Side-chain changes in a minibinder modelled against an Activator of Hsp90 ATPase homologue domain

The target is the Activator of Hsp90 ATPase homologue 1/2-like C-terminal domain-containing protein from Bacteroidota.

Target sequence: MNKNLKVTDQIEINSSIDKVWFALTDKEMIRQYFYGTEVNTDWKKGSPITFTGTWQGTSYEDKGFILETQKEKMIRHSYWSSFWGTAYDPDDTSTITYDLKKSDGQTVVTITQEGFKDEQSRDHSIGSWNGILNNLKTLVEK

Starting binder sequence: STEEEREEIKKIIYEITDIIWKRMEELFQKAFRGESDGPDGEDGALLAFLIILYMHLFRLVAQ

The two are predicted to dock like this:
Amino acid sequence: MNKNLKVTDQIEINSSIDKVWFALTDKEMIRQYFYGTEVNTDWKKGSPITFTGTWQGTSYEDKGFILETQKEKMIRHSYWSSFWGTAYDPDDTSTITYDLKKSDGQTVVTITQEGFKDEQSRDHSIGSWNGILNNLKTLVEK
Amino acid sequence: STEEEREEIKKIIYEITDIIWKRMEELFQKAFRGESDGPDGEDGALLAFLIILYMHLFRLVAQ
Repeated sequence: MNKNLKVTDQIEINSSIDKVWFALTDKEMIRQYFYGTEVNTDWKKGSPITFTGTWQGTSYEDKGFILETQKEKMIRHSYWSSFWGTAYDPDDTSTITYDLKKSDGQTVVTITQEGFKDEQSRDHSIGSWNGILNNLKTLVEK
Repeated sequence: STEEEREEIKKIIYEITDIIWKRMEELFQKAFRGESDGPDGEDGALLAFLIILYMHLFRLVAQ
């Protein structure tokens, strides 16, 4: 992965940090704002994390490991996407970090993804993260 | 030359994968808004097709 390729995006959510943390870690909430994706993990450092989706017999699986988790503060995990057209290599992955901060009665969520195979993959992630963050905000503020 | 042809084909493939990705994102957002006919409907069939095509094309460029 090219570690010089990065995405960072953030959003302010008018909700408490515990509610935003629940939305980031709850399987059913994730399915709603993360394009129907099913997440499977226990969120503990060292544990695997998988992301799956299925449409009419077509499926994908993205995966990695939890690198760090601090309740209501941050999650960091490695990431490989089946959409990249590469073979999975656990030593050659992207890194995704979610940071939560309290600000003036709101919660600020910052996402950073580092390491992409090429510029198009990074650019596609920019659009996807923006959509996901807006969906998260809509769902949590509902 | 053959190398020039290969680079032009690669550029075309990237243009196609970009269009497909944007269409997939539109379908995902449509589903989030509750406007989709669901995973077993026409939107789901189109999404399944686009995912297969995207992955196939992207594997060609990744080589």

All structures and effects described here are predictions from modelling, and none has been checked by experiment.

The first design makes the changes F32Q+I51L in the binder. F32, in helix 1, rests against the target's Q32, Y33, N135 and T138, while I51, in helix 2, contacts its W55, T58 and F83. The pair is predicted to be deleterious. The glutamine hydrogen-bonds to the backbone of target Q32 but gives up Y33 and T138, and the leucine loses T58, so poorer packing at either site may be responsible. The starting binder remains the parent sequence, which is replaced only when a design improves on it.

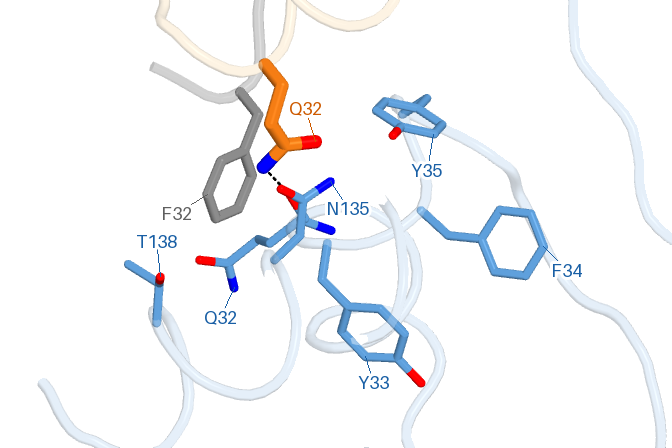
F32Q beside target Q32, Y33, Y35, N135 and T138, with the old side chain in gray, the new one in orange and target residues in blue. The close-ups each come from a single predicted structure, whose polar contacts are dashed; some don't hold up in repeat predictions, and the text doesn't count them.

Y14E+W21K alters two aromatic residues of helix 1. Y14 hydrogen-bonds to the target's D118 and Q120, and W21 lies against its F83 and H124. This design is predicted to destabilize the complex severely, and no reliable binding arrangement emerges. Flexible, charged side chains probably cannot replace the broad ring surfaces, and a glutamate could also repel target D118.

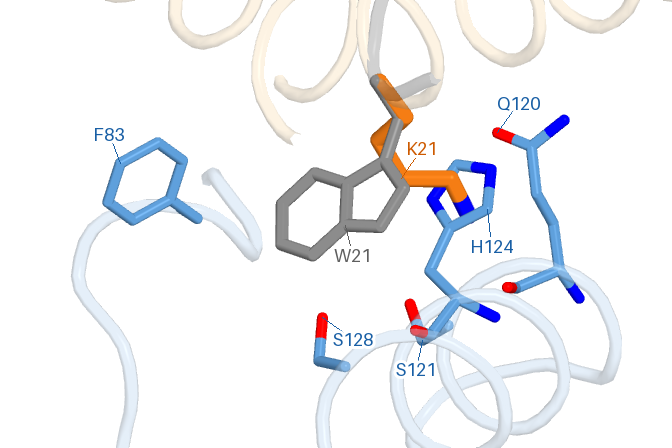
W21K, overlaid on the parent's pose, with target F83, H124 and S128.

In Y14F+M55R, the tyrosine loses the hydroxyl that can bond to target D118, and arginine replaces a helix 2 methionine that contacts target Y60, S82 and F83. The predicted effect is neutral, and the parent sequence is retained. F14 keeps the contacts with target Q120 but not D118, while R55 stays against F83 and bonds to the backbone of S59. Both changes may be tolerated, or a loss may offset a gain.

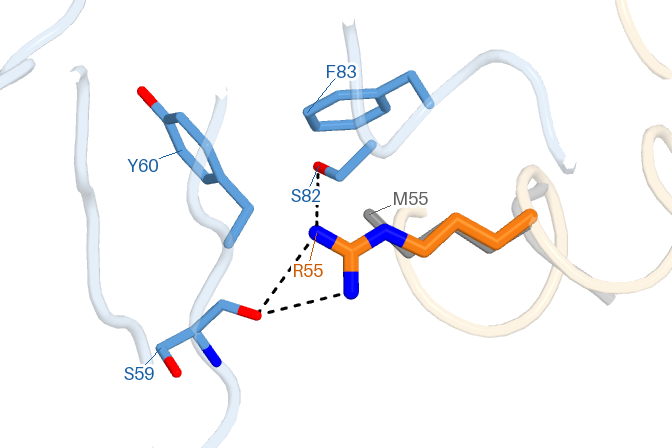
M55R with target S59, Y60, S82 and F83.

F32Y+A45S adds a hydroxyl both to the ring lying on target Q32, Y33, N135 and T138 and to an alanine that only grazes target Q56. Together they are predicted to be harmful. The tyrosine bonds to the backbone of target N135 but leaves T138, and the serine bonds to Q56. These hydrogen bonds may not repay the cost of taking polar groups out of water.

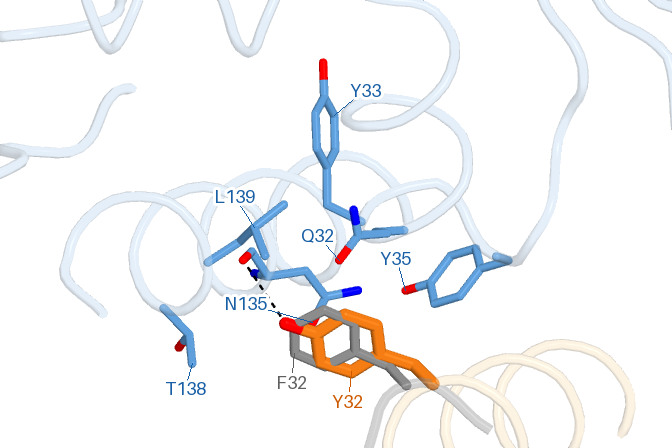
F32Y with target Q32, Y33, Y35, N135 and T138.

E25Y+F32K combines another change of that phenylalanine with removal of a helix 1 glutamate bonded to the side chain and backbone of target S128. A strongly deleterious effect is predicted. The model finds no dependable pose, so the cause is uncertain, although both an oversized residue at 25 and a partly buried charge at 32 are plausible.

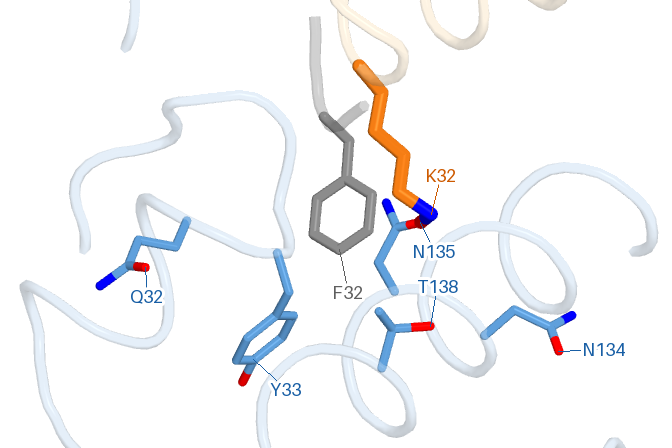
F32K with target Q32, Y33, N135 and T138.

G44A+M55R acts on helix 2, where G44 makes only glancing contact with target W55 and Q56, and M55 lies on Y60, S82 and F83. The combination is predicted to be beneficial and becomes the parent sequence. A44 rests on target Q56, and R55 again bonds to the backbone of S59. Elsewhere, binder W21 gains a bond to target S128 and binder E35 a salt bridge to K142, although the binder's loop loses some bonds to Q56. Alanine may help by filling space and favoring the helix, but neither change is examined alone.

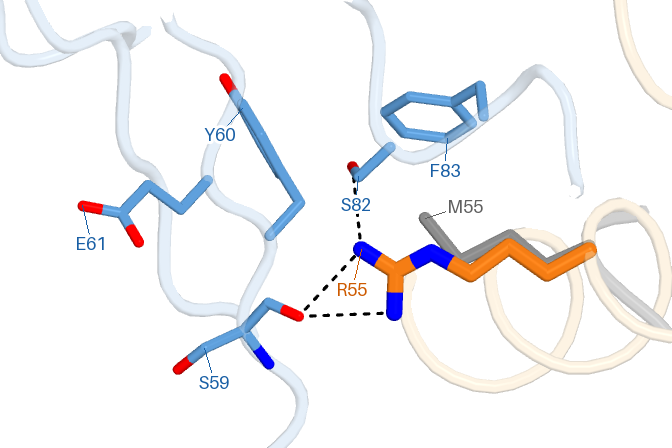
M55R with target S59, Y60, E61, S82 and F83.

The next design, E25K+Y54F, reverses the charge of the residue bonded to target S128 and removes the hydroxyl from a helix 2 tyrosine that contacts target F83 and bonds to H124. It is predicted to be very harmful, and the binder cannot be placed with confidence. Lysine cannot accept hydrogen bonds as glutamate does, and phenylalanine lacks the tyrosine's bonding group, so either loss could matter.

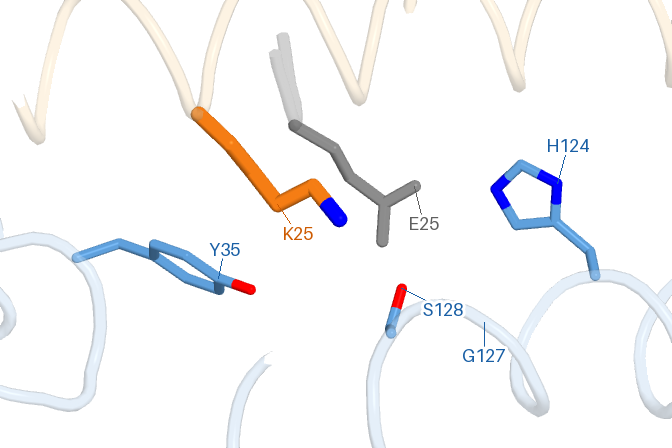
E25K with target Y35, H124, G127 and S128.

F32L, made alone, puts an aliphatic side chain in place of the ring against target Q32, Y33, N135 and T138. The change is predicted to destabilize the complex greatly, leaving no trustworthy pose. Hydrophobicity alone therefore seems insufficient. Given the glutamine, tyrosine and lysine designs, the site probably favors the particular size and flat shape of phenylalanine.

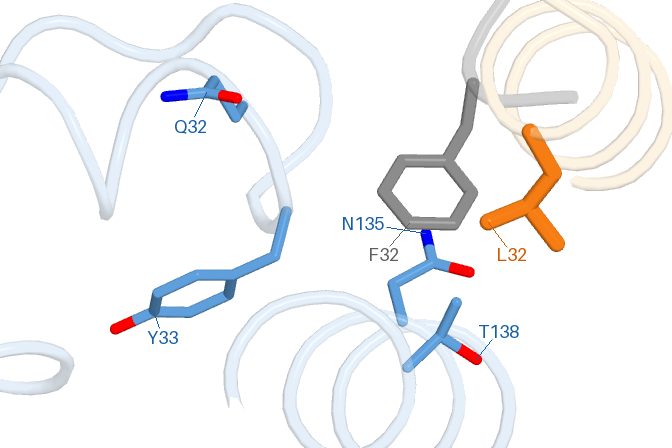
F32L, overlaid on the parent's pose, with target Q32, Y33, N135 and T138.

Y14S+D18H changes neighboring turns of helix 1, where Y14 engages target D118 and Q120 and D18 bonds to H124. The prediction is markedly deleterious. S14 retains only a backbone bond to Q120, and H18 scarcely reaches the target. Binder T17, W21 and E25 also lose hydrogen bonds, suggesting that this edge of the helix loosens as a unit.

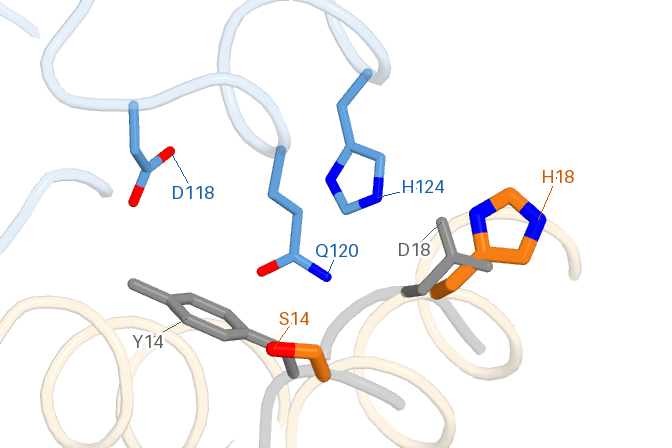
Y14S+D18H with target D118, Q120 and H124.

G38L+F58E replaces a loop glycine that just brushes target W55 and a helix 2 phenylalanine that lies on target W84 and K117. This design is predicted to stabilize the complex, and both changes pass into the parent sequence. L38 covers part of W55, while E58 gives up W84 for a salt bridge to K117. Binder I51 also picks up target W55 and Y60, and binder D37 no longer sits near the like-charged target E28. The added nonpolar cover and the charge pair could each contribute.

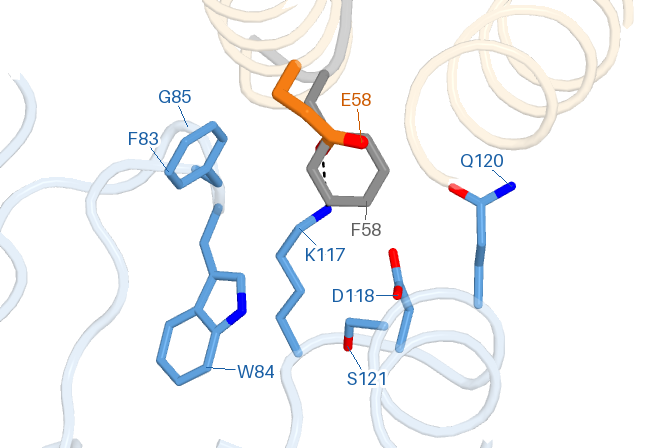
F58E with target W84, K117, D118 and Q120.

With L38F+Y54H, changes fall on the leucine against target W55 and the tyrosine against target F83. They are predicted to be highly harmful. F38 still meets W55, but H54 makes no lasting contact, and binder W21 loses F83 as well. The smaller, more polar histidine may leave F83 poorly covered, though the bulkier loop residue could share the blame.

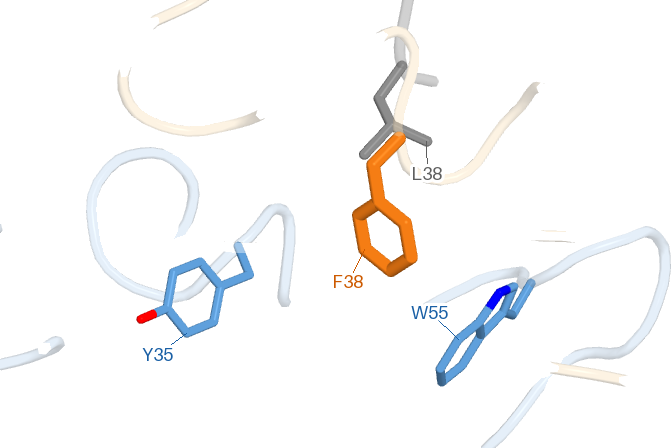
L38F with target Y35 and W55.

E58R reverses the charge of the binder residue paired with target K117. On its own, this change is predicted to be beneficial, and it is carried forward. R58 forms a salt bridge with target D118, bonds to Q120 and the backbone of W84, and restores packing against W84. Binder D18 also gains a bond to Q120. Because the target offers both charges here, arginine's advantage probably comes from combining a long stem that packs with a tip that donates hydrogen bonds.

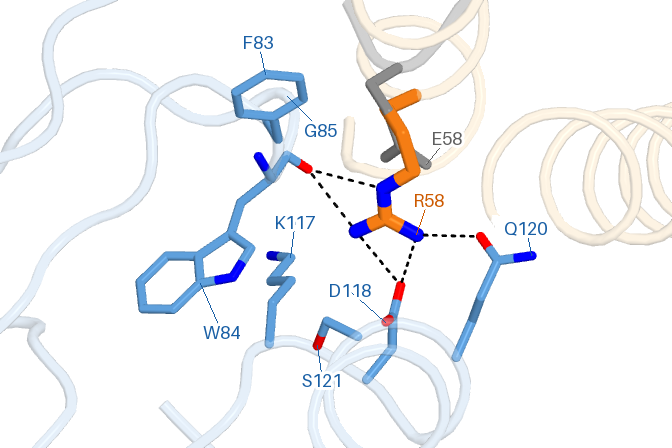
E58R with target W84, K117, D118 and Q120.

D18A+F28S shortens two helix 1 residues, the aspartate bonded to target Q120 and H124 and the phenylalanine against target Y35 and W55. A large destabilization is predicted. A18 has no persistent partner, and S28 bonds to the backbone of Y35 but loses W55. The binder shifts, and its Y14 and T17 lose their bonds, as might be expected if two separate points of support were removed.

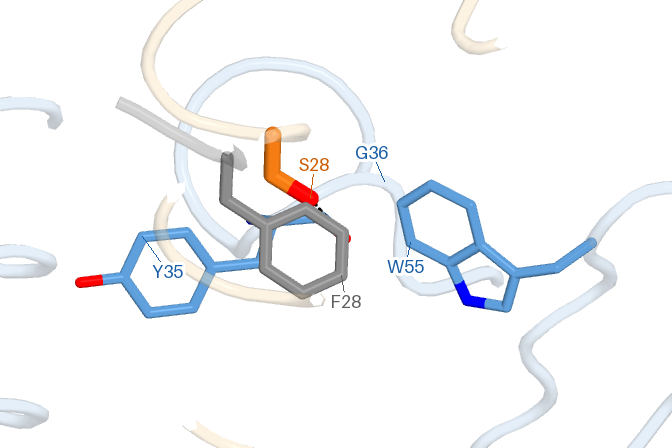
F28S with target Y35, G36 and W55.

T17L exchanges a helix 1 threonine, hydrogen-bonded to target Q120, for a larger nonpolar residue. The model predicts a deleterious effect. Leucine touches Q120 but cannot bond to it, and binder Y14 and D18 lose their own bonds to that glutamine. The small hydroxyl-bearing side chain thus appears to support a shared polar network.

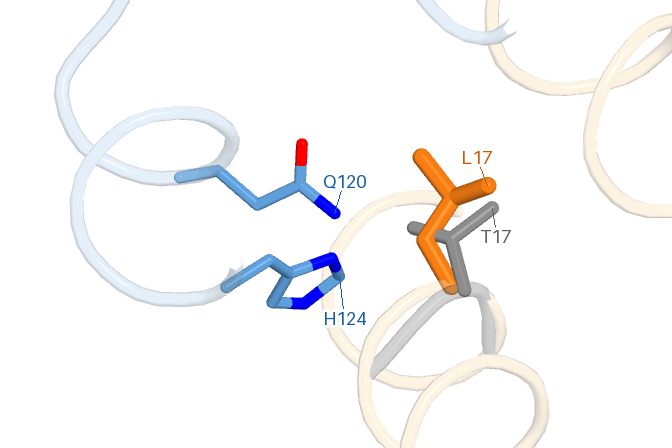
T17L with target Q120 and H124.

In D18L+P39A, the binder gives up the aspartate bonded to target Q120 and H124 and a loop proline resting on target W55. The pair is predicted to be harmful. L18 lies against H124 without bonding, A39 loses steady contact, and binder Y14 and T17 again lose their bonds. This is consistent with a need for aspartate at 18, although reduced cover of W55 may also count.

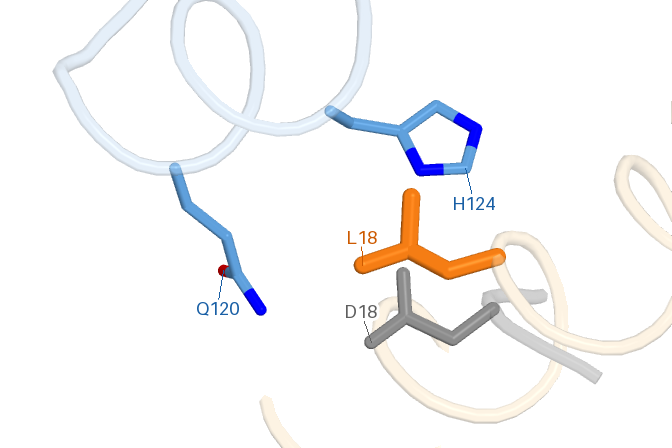
D18L with target Q120 and H124.

R55M+R58M replaces two helix 2 arginines, the first bonded to the backbone of target S59 and S82, the second engaging W84, D118 and Q120. This is predicted to destabilize the complex. M55 packs against Y60, S82 and F83, and M58 against W84, but the hydrogen bonds and salt bridge disappear. Packing alone apparently does not substitute for the polar tip at one or both positions.

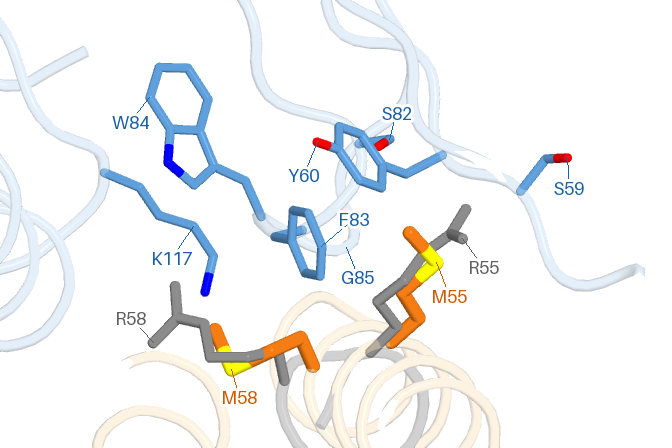
R55M+R58M with target S59, Y60, S82, F83 and W84.

W21F+A44S changes the tryptophan that covers target F83 and H124 and bonds to H124 and S128, along with the alanine against target Q56. The design is predicted to be deleterious. S44 still meets Q56, whereas F21 keeps only its packing on H124. The smaller ring and missing indole NH offer a likely explanation, though the serine's effect cannot be separated.

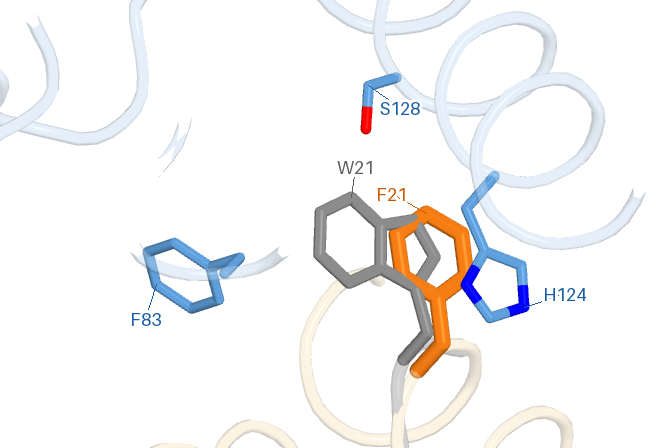
W21F with target F83, H124 and S128.

The best design overall is the one produced by E58R. It differs from the start by G38L+G44A+M55R+F58R and is predicted to form a much more favorable complex, with a confidently modelled interface.

Final binder sequence: STEEEREEIKKIIYEITDIIWKRMEELFQKAFRGESDLPDGEDAALLAFLIILYRHLRRLVAQ

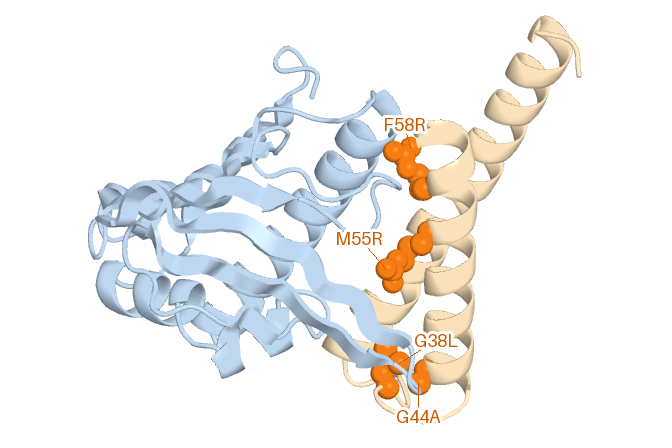
The final complex, with the target in pale blue, the binder in pale orange and the side chains that differ from the start as orange spheres.

For this target, the predictions favor a binder that covers its exposed aromatic residues and supplies well-placed polar partners beside them. Binder F32 fits the site around target Y33, N135 and T138. Binder W21, Y54 and I51 surround target F83, while F28, L38, P39 and I51 cover target W55, with a small alanine at 44 against Q56. The polar region of target D118, Q120 and H124 favors threonine at 17, aspartate at 18 and an aromatic ring at 14, and target S128 is served by glutamate at 25. Arginine is favored at 58, where it both packs and bonds, and is accommodated at 55, where it reaches the target backbone.

The predictions argue against replacing F32, shrinking the other interface rings of helix 1 or Y54, and exchanging the hydrogen-bonding residues at 17, 18 and 25 for nonpolar, bulky or oppositely charged ones. The evidence is most direct for F32, T17 and R58, where single changes isolate the effect, while the other preferences are inferred from paired changes and modelled contacts.